# Design review: an antibody Fv against a Mor activator domain

The target is a Mor transcription activator domain-containing protein from Candidatus Jettenia; the sequence may be one domain of it. The binder is an antibody Fv, with paired heavy and light variable domains that meet the target mainly through their CDR loops. Residues are numbered sequentially along each chain as shown.

Target sequence: MPKPMSYDALDQLYQRFCADFGPDVAEKVFKVFVQELSGCRISIPKASYFIREARNKRIKMLFHGGNYEELALRFGITTRLVRRIVHGD

Starting design, heavy then light: VH: EVKLEESGGGLVQPGGSMKLSCATSGFTLSSYEMDWVRQSPEKGLEWVAEIENDDPDPATYYAESVKGRFTISRDDSKRRVYLQMNTLRAEDTGIYYCTGTGMKMSDGEYWGQGTLVTVSA VL: DVVMTQTPLSLPVSLGNQASISCRSSQSLLLSDGYTYLHWYLQKPGQSPKLLIYKVSNRFSGVPDRFSGSGSGTDFTLKISRVEAEDLGVYFCSQDYDDTITFGSGTKLEIK

The predicted pose of the binder on its target:
């Protein structure tokens, strides 16, 4: 079972948002966070998942029907992987 | 001087386990998708597994015949690719090749010399 | 899985003559990008397979121009215009249209 977020961890996250974005933004973000997730149990994916997902979305946006080599070079992956990203789900 | 050298093959009984290793040199492994392909007289060439050059946690793909039993992995810092084979069957017998494909198909593919795996009682 | 069917399984040929090898896939290998993902390999005796032709008709670097590939959809042909002794071996077609790779059963090219 994933470890539930403790109040200490939640406070640390809030303080980090304050440091990076200021208390006004942090308060707004945390109001939404609590409103949407209060009482829920969630699993946070590894950071690599989010980085890969963002990259793949950008590759799909930049694809225009044949620029596999351009995208492969730009993102440091193979043309076969670009093809899988663009044509797979 | 590109080299792919497979090792770890041999004789194993059905139900057993074996780990193959592919030592690579002469190219930048982290830029390559890596595969295992096996060859037997009965089935010819048969693709087994693939691991993307994406990091961290690259995606892996498997032939249906080996899903749940085989695991491909890579350690780019050690220039090695591995195939962990569990619950081996007689039909897994064959020569296992390590192969690598670069950023584009026109760059071609590298193939090792193969290592023999024999699954026999 | 996409099934790849090769004919013939054995092809005896005299030196200098043309050889023709057929490969048929169980489904179209034409992707929406306009490319057809069919490739040809040669495995010479005692060696691992080596790429000859990629995406139907593109010769890999160093492959002599006596090798040519053609076809579309599900039917593909490898031709060798003038067979030389160094062309002996087993020829395989392959597909990597989707997340899997499959190979044909092979065609052994032999000198008559």
């Amino acid at each position: 079972m994933p470890k539930p977020m403790s109040y200490d961890a939640l406070d640390q996250l809030y303080q980090r948002f304050c440091a990076d974005f200021g208390p006004d933004v942090a308060e707004k973000v945390f109001k939404v966070f609590v409103q949407e997730l209060s009482g829920c149990r969630i699993s946070i994916p590894k950071a690599s998942y989010f980085i890969r997902e963002a990259r793949n979305k950008r590759i799909k946006m930049l694809f225009h029907g044949g620029n596999y080599e351009e995208l492969a070079l730009r993102f440091g992956i193979t043309t076969r992987l670009v093809r899988r990203i663009v044509h797979g789900d | 001087e590109v080299k792919l050298e497979e090792s770890g093959g041999g004789l194993v009984q059905p139900g057993g386990s074996m780990k193959l290793s592919c030592a690579t040199s002469g190219f930048t492994l982290s830029s390559y998708e890596m595969d295992w392909v096996r060859q037997s007289p009965e089935k010819g060439l048969e693709w087994v597994a693939e691991i993307e050059n994406d990091d961290p946690d690259p995606a892996t793909y498997y032939a249906e015949s080996v899903k749940g039993r085989f695991t491909i992995s890579r350690d780019d810092s050690k220039r090695r690719v591995y195939l962990q084979m569990n619950t081996l069957r007689a039909e897994d017998t064959g020569i296992y090749y390590c192969t690598g494909t670069g950023m584009k198909m026109s760059d071609g593919e590298y193939w090792g010399q193969g290592t023999l795996v024999t699954v026999s009682a | 899985d996409v099934v790849m069917t090769q004919t013939p399984l054995s092809l005896p040929v005299s030196l200098g003559n043309q050889a023709s090898i057929s490969c048929r896939s169980s489904q179209s290998l034409l992707l929406s990008d306009g490319y057809t993902y069919l490739h040809w390999y040669l495995q010479k005796p005692g060696q691992s397979p080596k790429l000859l032709i990629y995406k139907v008709s593109n010769r890999f670097s160093g492959v002599p121009d006596r090798f040519s590939g053609s076809g579309s959809g599900t039917d593909f042909t490898l031709k060798i215009s003038r067979v030389e002794a160094e062309d002996l071996g087993v020829y395989f077609c392959s597909q990597d249209y989707d997340d899997t790779i499959t190979f044909g059963s092979g065609t052994k090219l032999e000198i008559k």

The target carries many arginines and lysines, while the starting binder had several acidic residues in its loops. How the two fitted together was unclear, because the model did not place the starting design on the target with confidence. Every structure and every binding effect described here was computed, not measured.

## First replacements in both chains

The first mutant combined heavy glutamate 33 to tyrosine, in CDR-H1, with light tyrosine 97 to serine, in CDR-L3. With no trusted pose, neither old residue could be assigned a target contact. The pair was predicted likely to disfavor complex formation, so the working design stayed as it was. The mutant had no reliable pose either, and so contacts could not explain the result.

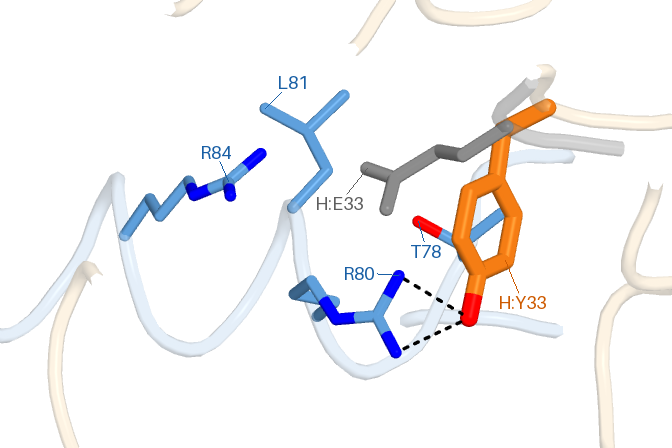
Heavy glutamate 33 to tyrosine, with the old side chain gray, the new one orange, and target residues Thr78, Arg80, Leu81 and Arg84 blue. The close-ups each come from a single predicted structure, whose polar contacts are dashed; only those that persist from model to model count as bonds in the text.

The next mutant carried heavy aspartate 54 to leucine and heavy aspartate 57 to arginine, both in CDR-H2, plus light aspartate 98 to glutamate in CDR-L3. The old contacts were again unknown. With these three replacements, affinity for the target was predicted to decrease, and none was kept. The pose remained unreliable. One possible reason is charge: two heavy-chain acids were lost and an arginine was added against a basic target.

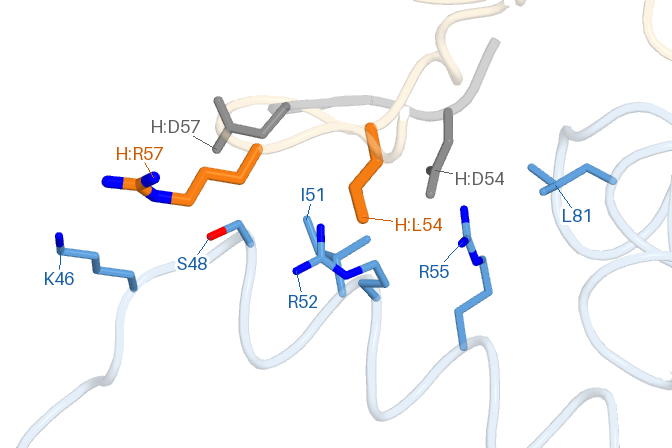
Heavy aspartate 54 to leucine and aspartate 57 to arginine, with target residues including Ser48, Arg52, Arg55 and Leu81.

Three replacements came next: heavy aspartate 35 to histidine in CDR-H1, heavy alanine 59 to glycine in CDR-H2, and light leucine 31 to aspartate in CDR-L1. No old contacts could be read. Per the model, binding moved upward relative to the working design, and all three were carried forward. Light Asp31 now formed a salt bridge with the target's Arg83 and a hydrogen bond to its His87, while heavy His35 and Gly59 made no steady contact. An acid facing an arginine is a plausible source of the gain, though the three changes were not separated.

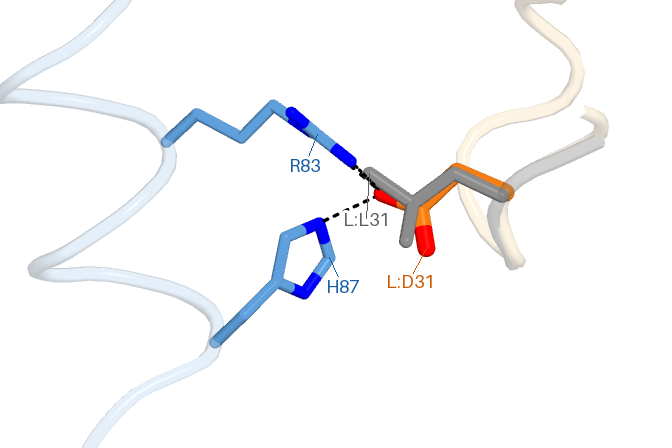
Light leucine 31 to aspartate near target residues Arg83 and His87, with the old binder laid onto the new pose.

## Acidic loops facing the arginines

This mutant joined heavy glutamate 52 to glutamine (CDR-H2), light aspartate 33 to valine (CDR-L1) and light aspartate 98 to tryptophan (CDR-L3). Heavy Glu52 had lain against the target's Leu81 and paired with Arg84. Light Asp33 had paired with Arg83 and hydrogen-bonded to Tyr68, and light Asp98 had used its backbone to reach Arg80. The predicted call was reduced binding, and the working design stood. Gln52 kept only the Leu81 contact, Val33 rested on Gly66, and Trp98 was left at the edge of Arg80. The likely reason is that neutral side chains could not replace the lost charge pairs, even though heavy Glu33 and light Asp96 gained new ones.

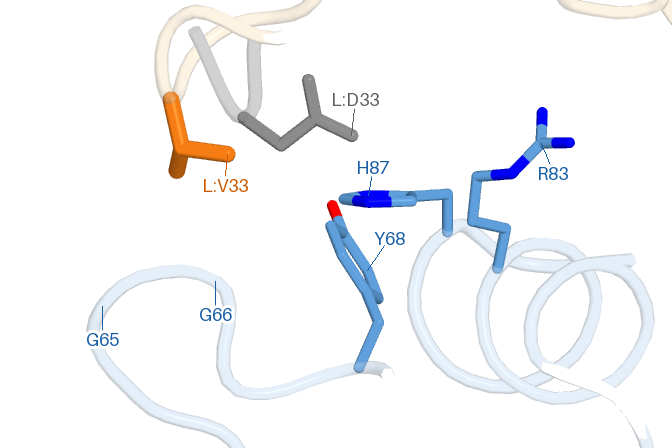
Light aspartate 33 to valine, with target residues Gly65, Gly66, Tyr68, Arg83 and His87.

Two light-chain replacements followed: tyrosine 35 to asparagine in CDR-L1 and aspartate 99 to glycine in CDR-L3. Tyr35 had lain against the target's Tyr68; Asp99 had paired with Arg84 and hydrogen-bonded to Arg80 through its backbone. Compared with the working design, this mutant was predicted to bind far more tightly, and it became the new working design. The pose shifted. Asn35 made no steady contact and Gly99 only skirted the arginines, but heavy Glu33 now paired with Arg80, heavy Glu52 with Arg55, and heavy Asp57 hydrogen-bonded to Ser48. The smaller light-chain residues may have made room for this arrangement, though which of them mattered is unknown.

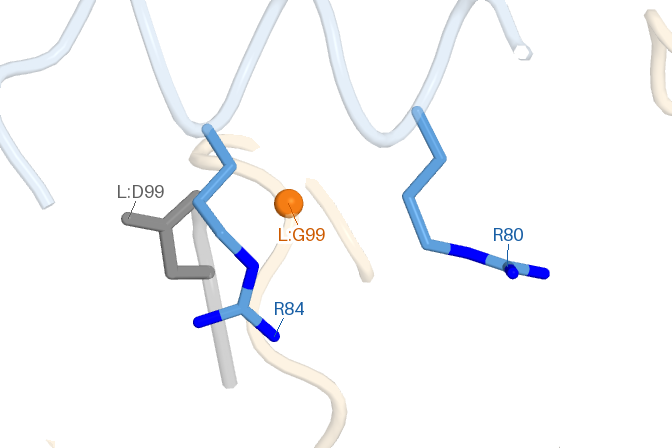
Light aspartate 99 to glycine near target residues Arg80 and Arg84, with the old binder laid onto the new pose.

The next mutant combined heavy histidine 35 to glutamine (CDR-H1), light aspartate 33 to phenylalanine (CDR-L1) and light glycine 99 to glutamate (CDR-L3). His35 had hydrogen-bonded to the target's Arg80, Asp33 had made a backbone-to-backbone hydrogen bond with Gly65, and Gly99 had made only marginal contact. The set was predicted to disfavor complex formation strongly, and it was dropped. Phe33 spread over Phe63, Gly65, Gly66 and Tyr68 but lost the backbone bond. Glu99 reached Arg80 only through its backbone, and Gln35 touched nothing steadily. The added aromatic surface probably did not repay the lost polar contacts.

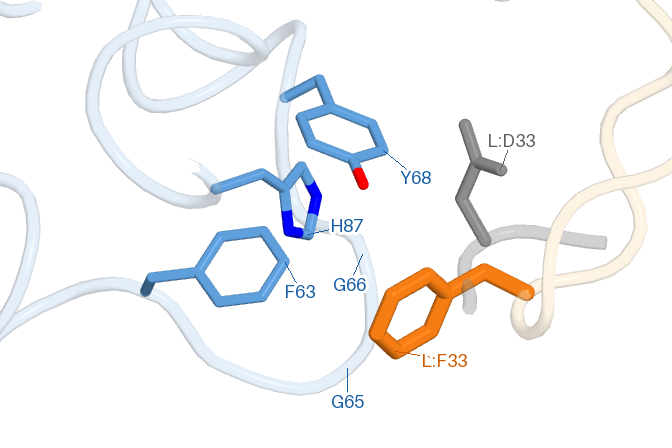
Light aspartate 33 to phenylalanine, with target residues Phe63, Gly65, Gly66, Tyr68 and His87.

## The tip of CDR-H2

Two neighbors at the tip of CDR-H2 changed together: heavy asparagine 53 to valine and heavy aspartate 55 to serine. The Asn53 side chain had hydrogen-bonded to the backbone of the target's Gly76, while Asp55 had made no steady contact. In this mutant, affinity for the target was predicted to increase, and both replacements were carried forward. Val53 stayed near Gly76 with little contact, and Ser55 had none. The contacts do not explain the gain, which came despite a lost hydrogen bond.

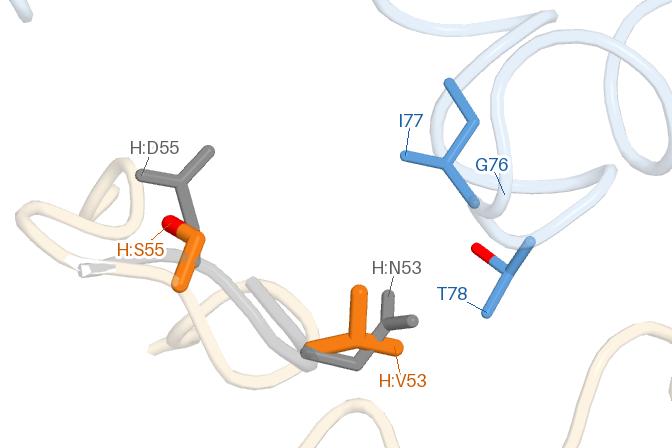
Heavy asparagine 53 to valine and aspartate 55 to serine, with target residues Gly76, Ile77 and Thr78.

The following mutant paired heavy glutamate 52 to isoleucine with light aspartate 31 to valine. Glu52 had formed a salt bridge with the target's Arg55 and lain against Leu81; Asp31 had hydrogen-bonded to Tyr68 and His87. Per the model, binding moved sharply downward, and the working design was retained. Ile52 kept Leu81 and Val31 kept Tyr68, but the polar contacts of both were gone. Heavy Asp54 gained salt bridges to the target's Arg52 and Arg55, while heavy Met103 lost its contacts with Ala72 and Leu73. Greasy side chains were probably poor substitutes for acids in this polar setting.

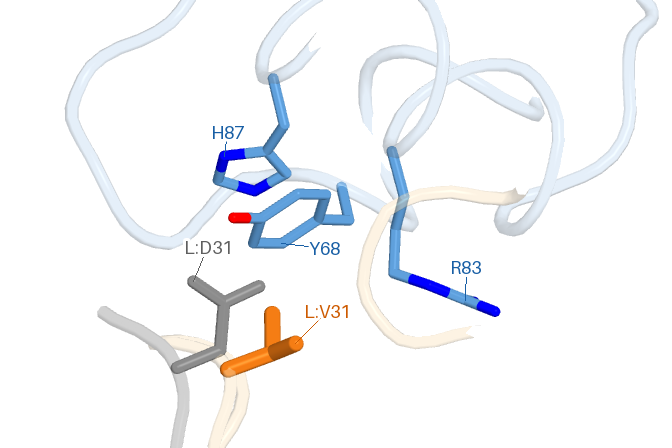
Light aspartate 31 to valine, with target residues Tyr68, Arg83 and His87.

## CDR-L3 and its surroundings

Three light-chain replacements were combined: aspartate 31 to glutamate, aspartate 96 to glutamate and glycine 99 to tyrosine. Asp31 had bonded to the target's Tyr68 and His87, Asp96 had paired with Arg83, and the Gly99 backbone had hydrogen-bonded to Arg80. The predicted call was a large loss of binding, and nothing was kept. The model no longer offered a reliable pose, so no new contacts could be read. Longer acids and a bulky tyrosine may have fitted poorly, but the culprit is unresolved.

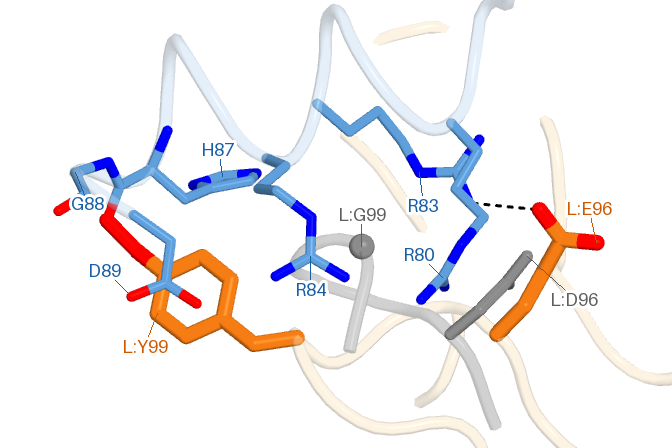
Light glycine 99 to tyrosine and aspartate 96 to glutamate, with target residues including Arg80, Arg83, Arg84 and His87.

Next came heavy histidine 35 to lysine, heavy aspartate 57 to leucine and light tyrosine 97 to lysine. His35 had sat loosely near the target's Arg80. Asp57 had hydrogen-bonded to Ser48 and, through its backbone, to Arg52. Tyr97 had lain against His87 while its backbone bonded to Arg83. Against the working design, the mutant was predicted to bind far more loosely, and it was set aside. Lys35 now faced Arg80, Leu57 kept only surface contact with Ser48, and Lys97 kept only its backbone bond. Repulsion between like charges probably contributed.

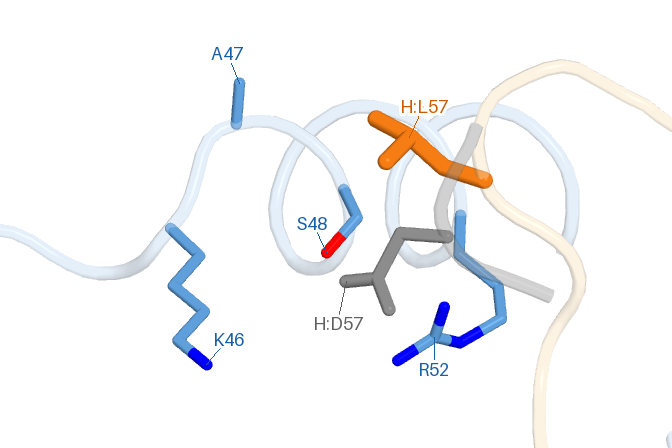
Heavy aspartate 57 to leucine, with target residues Lys46, Ala47, Ser48 and Arg52.

This mutant brought together heavy valine 53 to glutamate and light glycine 99 to threonine. Val53 had made slight contact with the target's Gly76, and the Gly99 backbone had bonded to Arg80. The pair was predicted to disfavor complex formation strongly, and the working design remained. Glu53 actually gained contacts, lying against Ile77 and Thr78 and bonding to the Thr78 backbone. Thr99 shifted its backbone bond to Arg84, and heavy Asp57 lost Ser48. The local gain at Glu53 perhaps came at the expense of contacts elsewhere.

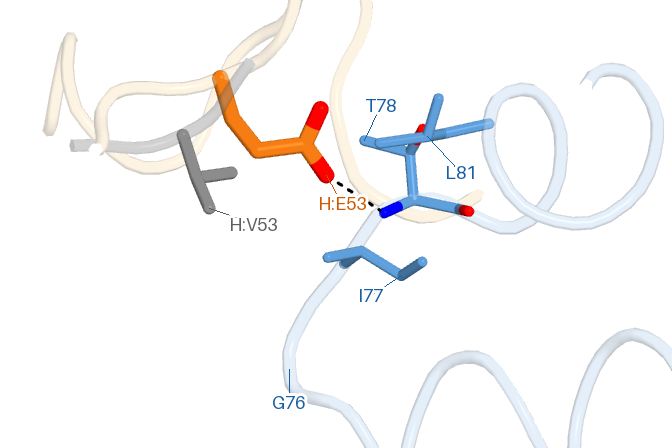
Heavy valine 53 to glutamate, with target residues Gly76, Ile77, Thr78 and Leu81.

Light serine 32 to glutamine, in CDR-L1, was then joined to light glycine 99 to lysine. The Ser32 side chain had hydrogen-bonded to the backbone of the target's Gly65; Gly99 still held Arg80 through its backbone. With both replacements, affinity for the target was predicted to decrease, and neither was kept. Gln32 moved to Phe63, and light Asp33 lost its backbone pairing with Gly65. Lys99 bonded to Arg80 and Arg84 through its backbone and formed a salt bridge with Asp89. The larger Gln32 may have disturbed the close fit at Gly65.

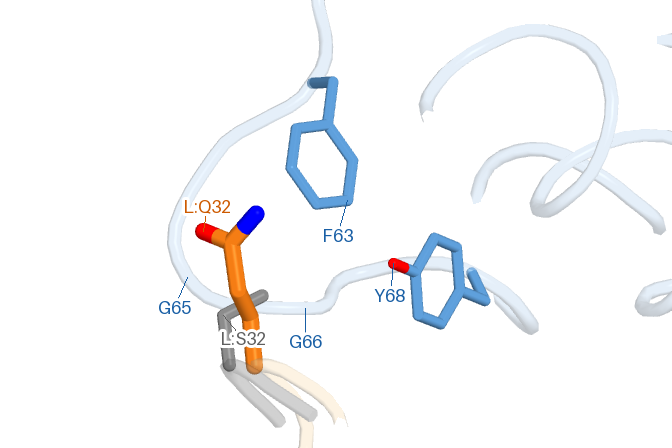
Light serine 32 to glutamine, with target residues Phe63, Gly65, Gly66 and Tyr68.

## The heavy-chain center and its flanks

Three heavy-chain replacements were made: glutamate 33 to aspartate, glycine 59 to asparagine and, in CDR-H3, methionine 103 to leucine. Glu33 had paired with the target's Arg80 and bonded to Thr78. Gly59 had lain at the margin of Arg52, and Met103 had covered Ala72 and Leu73 while its backbone bonded to Thr79. Per the model, binding moved far downward, and the working design held. Yet Asp33 and Leu103 kept the listed contacts, and Asn59 gained a hydrogen bond to Arg52. The contacts do not explain this loss.

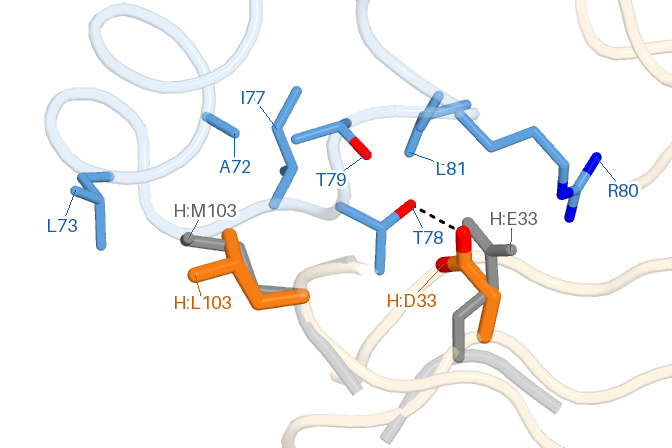
Heavy methionine 103 to leucine and glutamate 33 to aspartate, with target residues including Ala72, Leu73, Thr78, Thr79 and Arg80.

Heavy glutamate 52 to isoleucine returned, now with light aspartate 31 to asparagine. Glu52 had paired with the target's Arg55, and Asp31 had bonded to Tyr68 and His87. The predicted call was again a large reduction in binding, and the mutant was not carried forward. Asn31 kept Tyr68 but lost His87, while Ile52 kept only Leu81. Loss of charge at both positions is a reasonable explanation, but their shares cannot be separated.

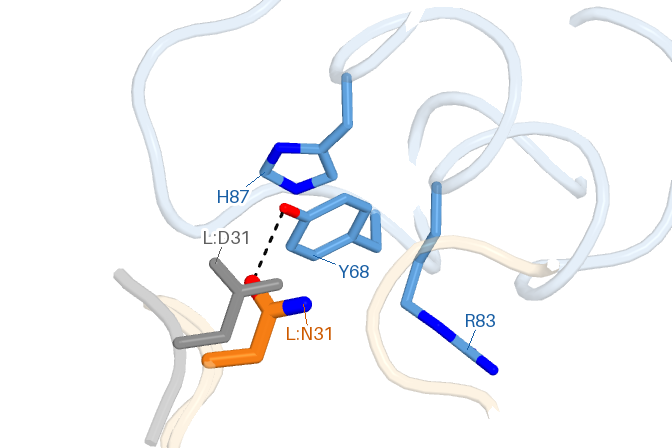
Light aspartate 31 to asparagine, with target residues Tyr68, Arg83 and His87.

## The light-chain loops

Within CDR-L3, light tyrosine 97 to serine was combined with light glycine 99 to serine. Tyr97 had lain against the target's His87 and bonded to Arg83 through its backbone; the Gly99 backbone had bonded to Arg80. Compared with the working design, this mutant was predicted to bind far more loosely, and it was dropped. Ser97 had only a trace of contact with His87, Ser99 switched its backbone bond to Arg84, and light Asp98 lost His87. Serine was probably too small to replace the tyrosine's surface.

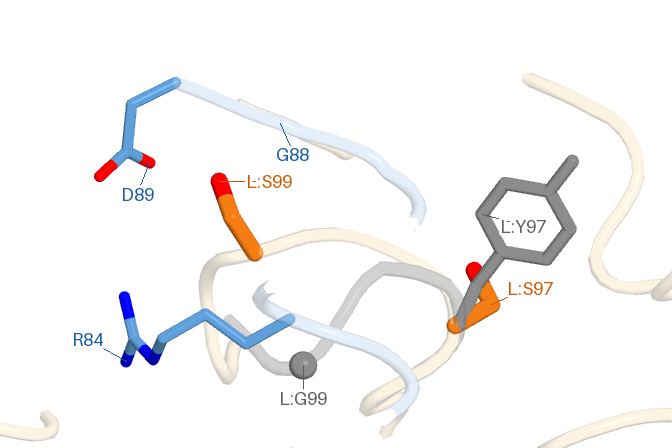
Light glycine 99 to serine and tyrosine 97 to serine near target residues Arg84, Gly88 and Asp89, with the old binder laid onto the new pose.

In CDR-L1, light aspartate 33 to threonine was joined to light tyrosine 37 to arginine. Asp33 had held the target's Gly65 backbone to backbone and lain against Tyr68; Tyr37 had covered Arg83. The pair was predicted to disfavor complex formation strongly, and neither replacement was adopted. Thr33 kept Tyr68 but lost the Gly65 bond, and Arg37 still lay against Arg83. Placing two positive charges together was probably unfavorable.

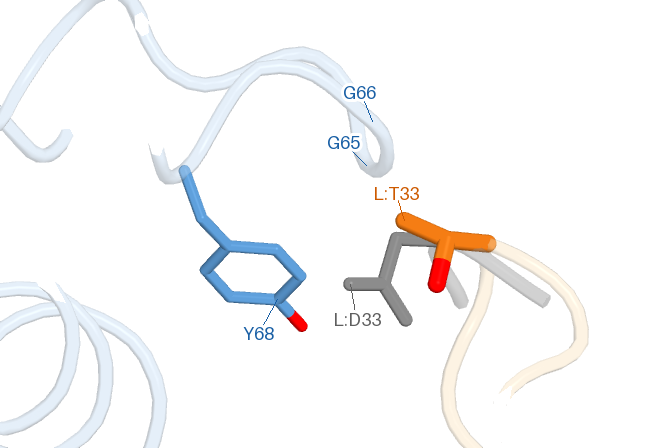
Light aspartate 33 to threonine, with target residues Gly65, Gly66 and Tyr68.

Another mutant combined heavy glutamate 52 to aspartate with light glycine 99 to aspartate. Glu52 had paired with the target's Arg55 and lain against Leu81, and the Gly99 backbone had bonded to Arg80. Affinity for the target was predicted to decrease, and the working design was unchanged. Asp52 kept Leu81 but lost Arg55, while Asp99 gained a salt bridge with Arg84. The shorter acid at position 52 may have fallen short of Arg55, and the new pair at 99 did not compensate.

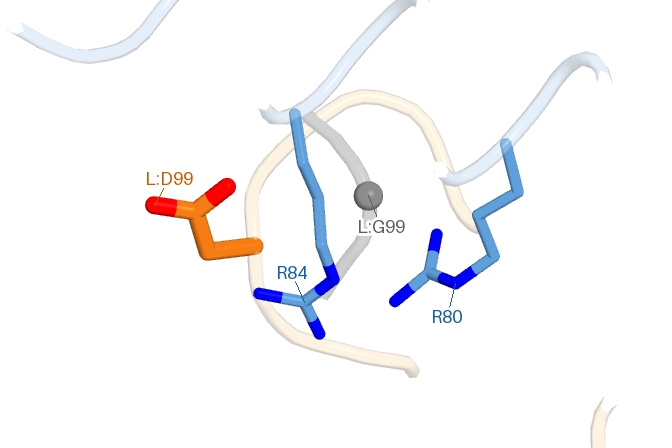
Light glycine 99 to aspartate near target residues Arg80 and Arg84, with the old binder laid onto the new pose.

## The design that stood at the end

The best design was the mutant that introduced heavy Val53 and Ser55. It also carried heavy His35 and Gly59 and light Asp31, Asn35 and Gly99. It was predicted to bind far better than the starting design, through an interface modelled with moderate confidence.

Final design, heavy then light: VH: EVKLEESGGGLVQPGGSMKLSCATSGFTLSSYEMHWVRQSPEKGLEWVAEIEVDSPDPGTYYAESVKGRFTISRDDSKRRVYLQMNTLRAEDTGIYYCTGTGMKMSDGEYWGQGTLVTVSA VL: DVVMTQTPLSLPVSLGNQASISCRSSQSLLDSDGNTYLHWYLQKPGQSPKLLIYKVSNRFSGVPDRFSGSGSGTDFTLKISRVEAEDLGVYFCSQDYDGTITFGSGTKLEIK

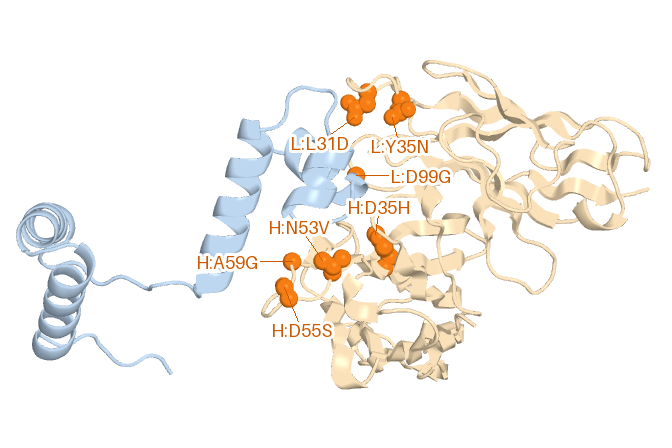
The whole final complex, with the target pale blue, the binder pale orange, and side chains that differ from the start shown as orange spheres.

## What this target wants from a binder

The predictions favor acidic side chains facing the target's arginines. Heavy Glu33 and Glu50 meet Arg80, heavy Glu52 meets Arg55, and light Asp96 meets Arg83. At heavy 52, glutamine, isoleucine and aspartate all accompanied predicted losses, so glutamate is the safest choice there, although other replacements were always present.

In CDR-L1, the predictions favor aspartate at 31, near Tyr68 and His87, and at 33, beside Gly65. Small Ser32 also suits the Gly65 backbone. In CDR-L3, Tyr97 offers surface to His87, and glycine is favored at 99: glutamate, tyrosine, threonine, lysine, serine and aspartate all came with losses, though never alone.

On the heavy chain, Asp57 suits Ser48, and Met103 covers Ala72 and Leu73. Valine at 53 is favored over asparagine or glutamate, with the reason still open. What to avoid is added positive charge near Arg80 or Arg83, greasy replacements for the contacting acids, and the assumption that one new contact will pay for several lost. Single replacements at heavy 52 and light 99 would best settle the remaining doubt.